Side-chain replacements in a minibinder against Bla g 4

The target is the allergen Bla g 4 from Blattella germanica.

Target sequence: NEDCFRHESLVPNLDYERFRGSWIIAAGTSEALTQYKCWIDRFSYDDALVSKYTDSQGKNRTTIRGRTKFEGNKFTIDYNDKGKAFSAPYSVLATDYENYAIVEGCPAAANGHVIYVQIRFSVRRFHPKLGDKEMIQHYTLDQVNQHKKAIEEDLKHFNLKYEDLHSTCH

Starting binder sequence: MINFKDYNEEEKAIIREISRLEDIQLERIWEANDEDFDEDEMREVMDELQELEDQIEALKAKLKRLRQ

Here is the predicted structure of the unmutated complex.
């Protein structure tokens, strides 16, 4: 959607193969995203998308599936959930591929426009402690903290600060 | 830009298997968030996640070699 995109991407020639995999949405500009907790998107080579999230209380796990189409730094997700089709446009504004990405989009879940920071999920980095009931949250916060300087540098290009974003996976 | 239709049948089979393993891996990670594991159970889950990751990485390496 042309009317959605407000910023020029720092990665206009996005490498789709490197972008594929699992990403956790950590925080974004839209308060509406806080209705969902720790939204995870997994981008597959076969253009399938699997999204997983809970409600804001960590309850009612939901899995939805869709298809992606990539062109340049942009992609569209076409969901078909319970017979209802949803389509939303996105633009990858910045990424180092291995740790974080900053994405602009207009999904219904954001009630309009959003810019969000997402964190790469990596099994090699996943070291949960016994008894931790917030393993994904702690992983996400740890990864944000480890890459905070780079994330803030990229956010600055879009006149944003991480501290002003609504945290969605805490 | 690379699309799924641009892969040959051998490559597509590898991609489908990667996707299958990644689905299992992601589901196990989410289930782990709700489980009350003892030490042995946690070790078993982490071993399973690592084995899946090893298999996925091997398949990705095979796919990369076929694309060269």
């Amino acid at each position: 959607n042309e009317d959605c995109f407000r910023h020029e991407s720092l990665v206009p020639n996005l490498d789709y193969e490197r972008f594929r995999g699992s990403w956790i949405i950590a925080a974004g500009t839209s308060e509406a995203l806080t209705q969902y907790k720790c939204w995870i998107d997994r981008f597959s080579y076969d253009d399938a998308l699997v999204s997983k999230y809970t409600d804001s209380q960590g309850k009612n796990r939901t899995t939805i599936r869709g298809r992606t189409k990539f062109e340049g730094n942009k992609f569209t997700i076409d969901y078909n959930d319970k017979g209802k089709a949803f389509s939303a446009p996105y633009s990858v504004l910045a990424t180092d591929y291995e740790n974080y990405a900053i994405v602009e989009g207009c999904p219904a879940a954001a009630n309009g426009h959003v810019i969000y920071v997402q964190i790469r999920f990596s099994v090699r980095r996943f070291h949960p402690k016994l008894g931790d009931k917030e393993m994904i949250q702690h992983y996400t916060l740890d990864q944000v903290n480890q890459h905070k300087k780079a994330i803030e540098e990229d956010l600055k290009h879009f006149n944003l600060k991480y501290e002003d974003l609504h945290s969605t996976c805490h | 830009m690379i699309n799924f239709k641009d892969y040959n049948e051998e490559e597509k089979a590898i991609i489908r298997e990667i996707s299958r393993l990644e689905d299992i891996q992601l589901e196990r990670i989410w289930e782990a968030n709700d489980e009350d594991f003892d030490e042995d159970e946690m070790r078993e889950v982490m071993d399973e996640l690592q084995e899946l990751e090893d298999q996925i990485e091997a398949l990705k390496a095979k796919l990369k070699r076929l694309r060269q």

All structures and outcomes below are predictions from a structural model, plausible but not verified by measurement.

1. The first variant puts arginine in place of the binder's Tyr7 and aspartate in place of Asn33 and Glu35. The old residues respectively graze target Tyr45 and hydrogen-bond to the target backbone at Met135 and Lys133. Per the model, affinity probably stays about the same. Both backbone bonds persist, and Arg7 and Asp33 form salt bridges with target Glu17 and Arg61, perhaps offset by packing lost elsewhere. The starting design remains the running best.

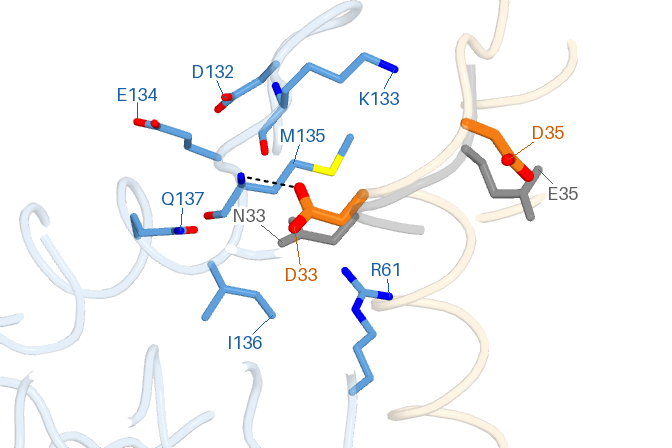
Aspartate in place of Asn33 and Glu35 near target Arg61, Lys133 and Met135, with old side chains gray, new ones orange and target residues blue. These views use one predicted model apiece and draw its polar contacts as dashes; the description keeps to bonds found in a majority of the models.

2. Valine replaces Ser19, glutamine Glu53 and glutamate Lys60. Ser19 brushes target Arg42, Ser44 and Asp46, Glu53 rests against target Val123 and Arg124, and Lys60 against target Tyr45. Swapped into the running best, these replacements boost predicted binding and are kept. Val19 makes only light contact, Gln53 retains Arg124, and Glu60 adds a hydrogen bond to Tyr45 and a salt bridge to target Arg20. An acid plausibly suits that arginine, but the three contributions cannot be separated.

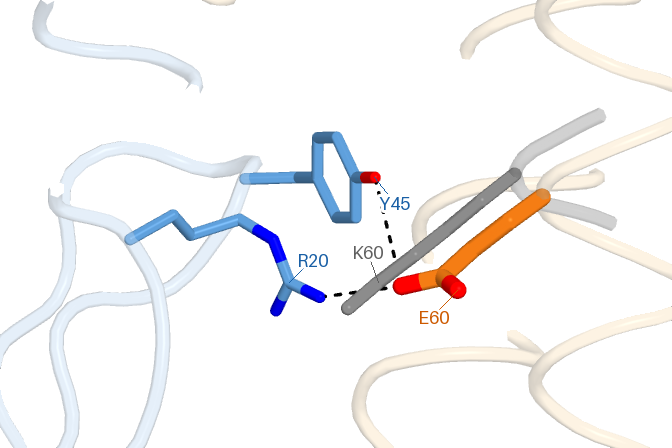
Glutamate in place of Lys60, beside target Arg20 and Tyr45.

3. Tyrosine replaces Glu22, which pairs with target Arg20 and Arg42 from the binder's first helix, and aspartate replaces Glu39, which grazes target Leu130 from the second. The pair reduces predicted affinity and is dropped. Asp39 settles against Leu130, while Tyr22 still touches Arg42 but forms neither salt bridge. A bulky ring may fit poorly beside these arginines.

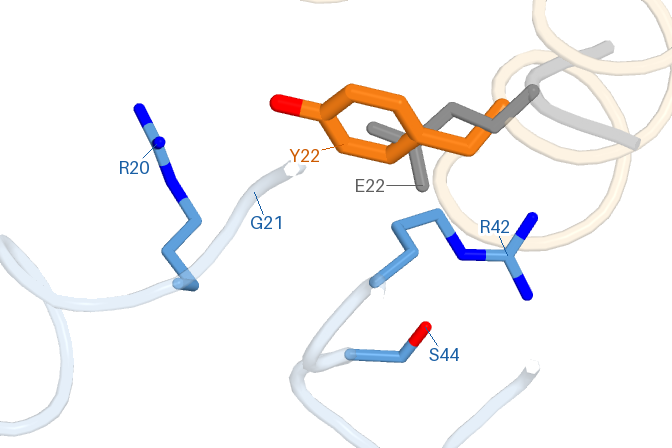
Tyrosine in place of Glu22, near target Arg20, Gly21, Arg42 and Ser44.

4. Consider tyrosine in place of Glu22 again, now with arginine in place of Asn3, which skims target Asp47, and glutamate in place of Asp34, which pairs with target Arg61. Relative to the running best, computed affinity is slightly lowered, so none is kept. Glu34 preserves its salt bridge, but Tyr22 retains only packing against target Arg42. Shared by two setbacks, the tyrosine is the likeliest cause.

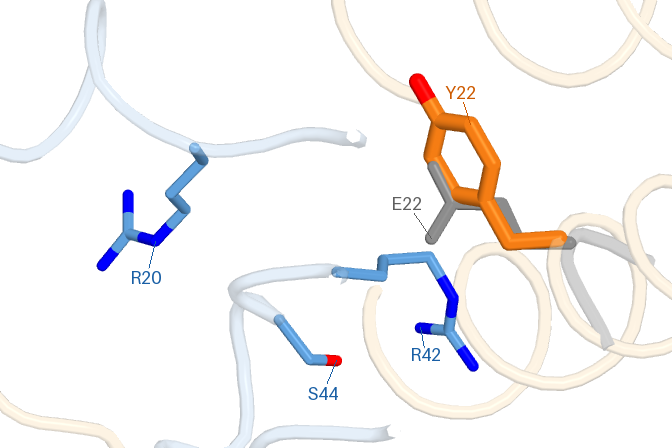
Tyrosine in place of Glu22, with target Arg20, Arg42 and Ser44.

5. Take valine in place of Ile29, glutamate in place of Asp34 and aspartate in place of Glu39. On the target, the old residues respectively meet Phe121 and Phe126, pair with Arg61 and graze Leu130. Predicted binding hardly changes, and the running best stands. Val29 reaches both rings, Glu34 holds Arg61 and Asp39 leans on Leu130, so these conservative replacements seem to do much the same work.

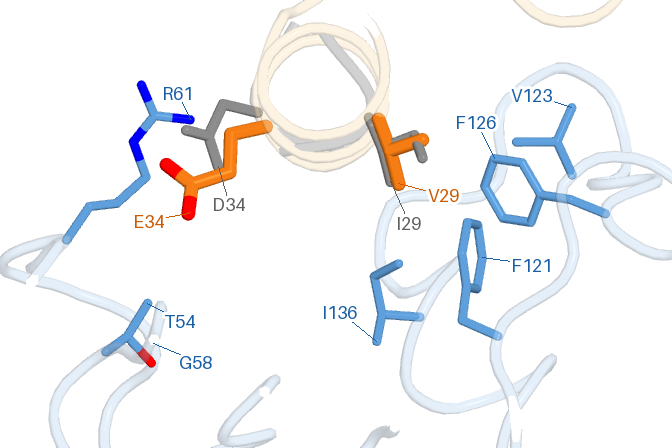
Valine in place of Ile29 and glutamate in place of Asp34, near target Arg61, Phe121 and Phe126.

6. Isoleucine replaces Leu26, glutamate Trp30 and tyrosine Asp36. Leu26 and Trp30 both cover target Ile40 and Lys52, with Trp30 extending to Thr54, Arg61 and Ile136, while Asp36 just reaches target Lys133. Per the model, this variant probably lowers affinity, and it is discarded. Glu30 forms salt bridges with Lys52 and Arg61, and Tyr36 lies against target Gly131 and Lys133, but neither Ile26 nor Glu30 covers Ile40. Charge pairing apparently cannot repay the lost hydrophobic contact.

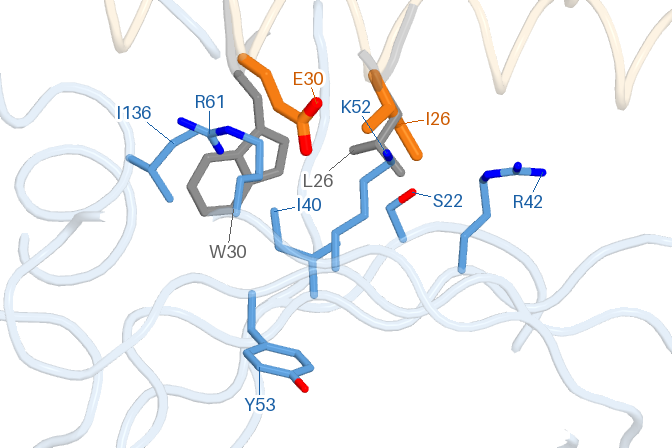
Glutamate in place of Trp30 and isoleucine in place of Leu26, near target Ile40, Arg42, Lys52 and Arg61.

7. Aspartate replaces Glu35, which has a backbone hydrogen bond with target Lys133, and lysine returns in place of Glu60, the partner of target Arg20 and Tyr45. Swapped into the running best, the pair leaves modelled binding about level and is not kept. Asp35 preserves the backbone bond, whereas Lys60 merely rests on Tyr45. Glu60's polar contacts may therefore not explain variant 2 alone.

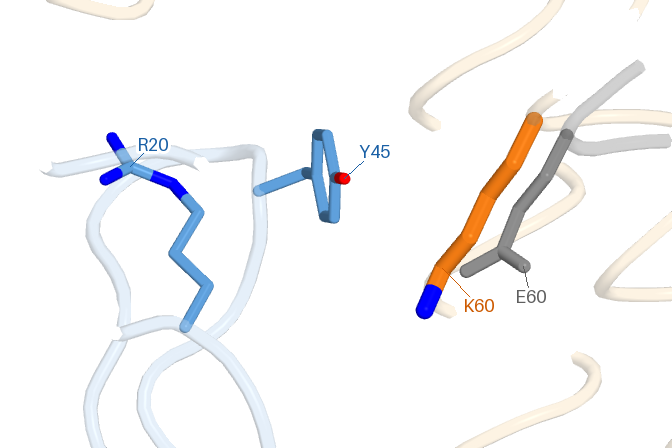
Lysine in place of Glu60, beside target Arg20 and Tyr45.

8. Valine replaces Ile15, tyrosine Gln25 and methionine Gln50. Ile15 sits against target Tyr45 and Asp46, Gln25 against target Val123, and Gln50 hydrogen-bonds to target Arg124 and the Val123 backbone. The combination greatly reduces predicted affinity and is rejected. Val15 loses Asp46, Met50 finds no lasting contact, Tyr25 spreads over target Phe121, Val123 and Phe126, and the binder shifts position. The larger ring may force that shift, possibly aided by the lost hydrogen bonds.

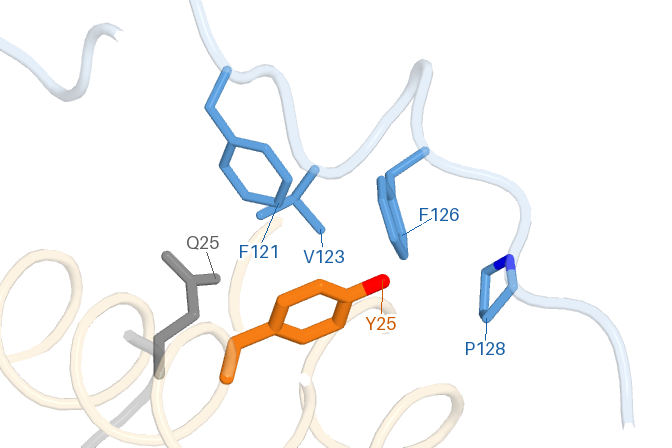
Tyrosine in place of Gln25, near target Phe121, Val123 and Phe126.

9. Consider arginine in place of Asn3, valine in place of Ile29 and phenylalanine in place of Trp30. On the target, the old residues respectively skim Asp47, meet Phe121 and Phe126, and cover the Ile40 patch. Relative to the running best, predicted affinity is raised, and all three are carried forward. Arg3 pairs with Asp47, although near the like charge of target Arg67. Val29 keeps both rings, and Phe30 covers target Ile40, Lys52 and Arg61. The new salt bridge or the smaller aromatic may help, but neither is tested alone.

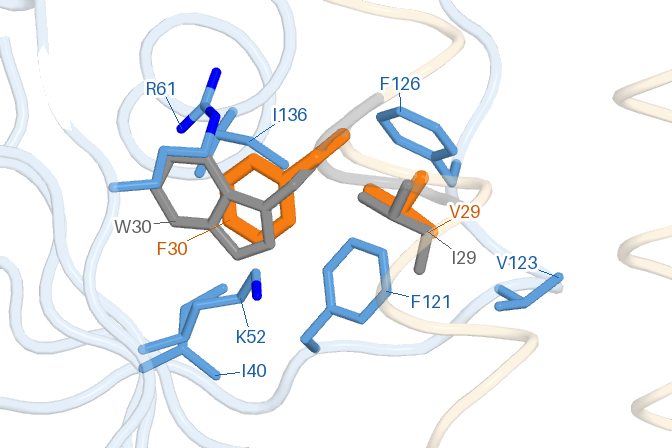
Phenylalanine in place of Trp30 and valine in place of Ile29, near target Ile40, Lys52, Arg61, Phe121 and Phe126.

10. Take aspartate in place of both Glu35, with its backbone bond to target Lys133, and Glu39, which grazes target Leu130. The pair slightly helps predicted binding and joins the running best. Asp35 trades its bond for a salt bridge with target Arg61, and Asp39 lies against Leu130. Neither brought a gain in earlier combinations, so this small benefit may depend on the surrounding residues.

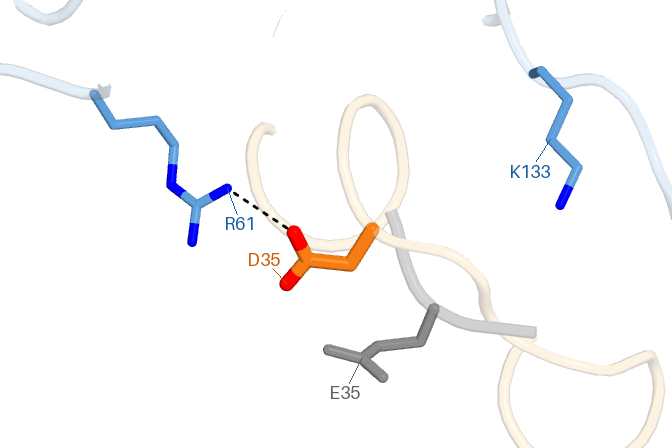
Aspartate in place of Glu35, with target Arg61 and Lys133.

11. Glutamine replaces Glu22, the partner of target Arg20 and Arg42, and serine replaces Asp39, next to target Leu130. Per the model, affinity is probably little altered, and neither is kept. Ser39 still meets Leu130. Gln22 gives up both salt bridges but retains packing and a backbone hydrogen bond with Arg42. This suggests that tyrosine's trouble here lies more in shape than in missing charge.

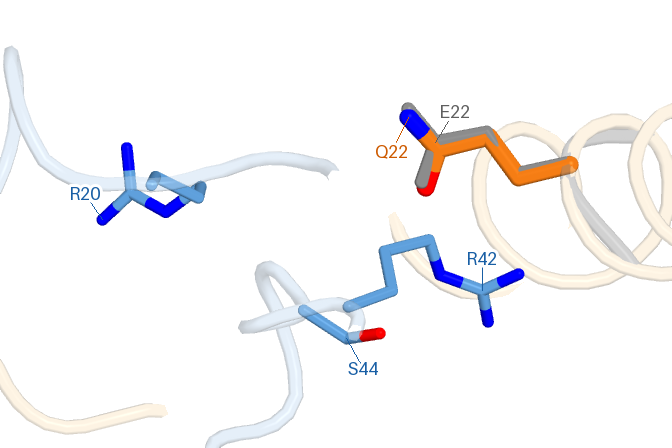
Glutamine in place of Glu22, near target Arg20, Arg42 and Ser44.

12. Valine replaces both Ile15, which contacts target Tyr45 and Asp46, and Met46, which contacts target Phe126 and Pro128. Swapped into the running best, they leave expected binding much the same and are set aside. Val15 keeps both partners, while Val46 keeps only Pro128. Smaller hydrophobic residues appear tolerable, making Val15 an unlikely sole cause of the loss in variant 8.

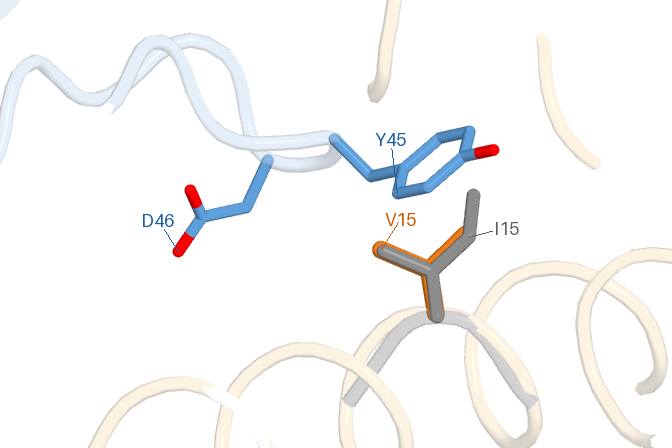
Valine in place of Ile15, beside target Tyr45 and Asp46.

13. Asparagine replaces Asp34, now paired with target Lys37 and Arg61, and phenylalanine replaces Gln50, hydrogen-bonded to target Val123 and Arg124. The variant is roughly neutral for predicted affinity and is not adopted. Asn34 makes only glancing contacts, and Phe50 rests on Val123. New packing may compensate for the lost polar bonds. That Gln50 can be spared points toward Tyr25 in variant 8, without proving it responsible.

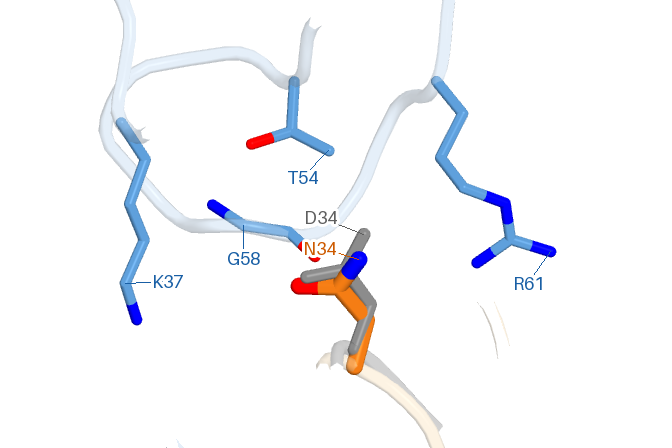
Asparagine in place of Asp34, near target Lys37, Thr54 and Arg61.

14. Consider isoleucine in place of Asp39, which touches target Leu130, and glutamate in place of Gln53, which touches target Arg124. Computed affinity is neither clearly raised nor lowered, so the running best stands. Ile39 moves to target Gly131 and Glu53 adds target Val123, while binder residues 34 to 36 lose salt bridges. These gains and losses may cancel.

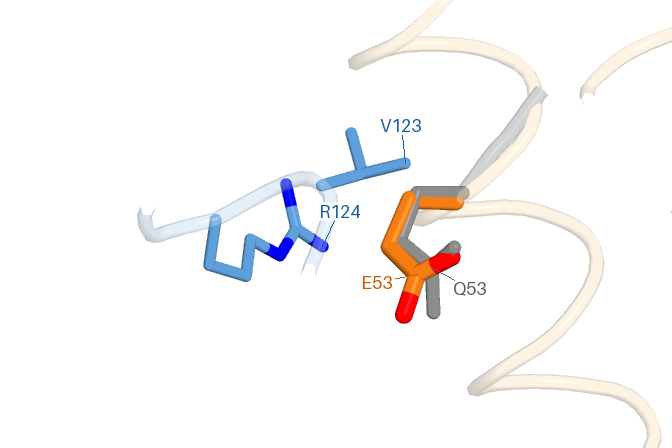
Glutamate in place of Gln53, beside target Val123 and Arg124.

The best design overall is variant 10, predicted to bind far better than the start. It carries Arg3, Val19, Val29, Phe30, Asp35, Asp39, Gln53 and Glu60.

Final binder sequence: MIRFKDYNEEEKAIIREIVRLEDIQLERVFEANDDDFDDDEMREVMDELQELQDQIEALEAKLKRLRQ

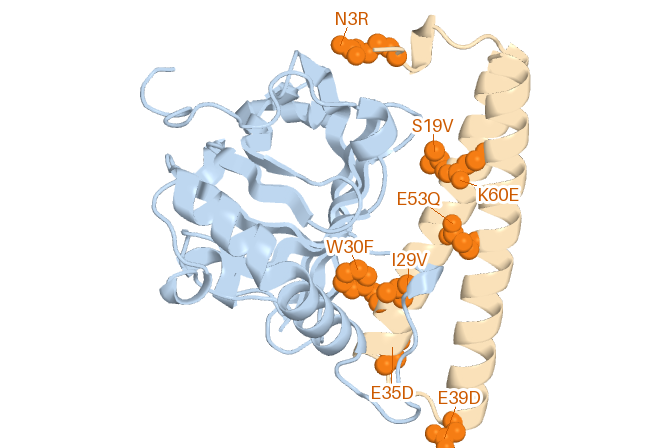
The final complex, with the target pale blue, the binder pale orange and side chains that differ from the start as orange spheres.

The predictions favor a hydrophobic center on the binder's first helix: leucine at 26 and an aromatic at 30 over target Ile40 and Lys52, and a branched aliphatic at 29 against target Phe121 and Phe126. Further nonpolar residues at binder positions 15, 18 and 63 meet target Tyr45, and those at 46 and 49 meet target Phe126.

Around this center, they favor acidic or polar side chains facing the target's basic ones: binder positions 22, 23 and 60 toward Arg20 or Arg42, positions 27, 34 and 35 toward Arg61, and positions 50, 54 and 57 toward Arg124. Individual salt bridges often appear dispensable, and position 39 accepts varied chemistry. Although the evidence comes from combined replacements, the predictions argue against tyrosine at 22 or 25 and against trading the aromatic at 30 for an acid.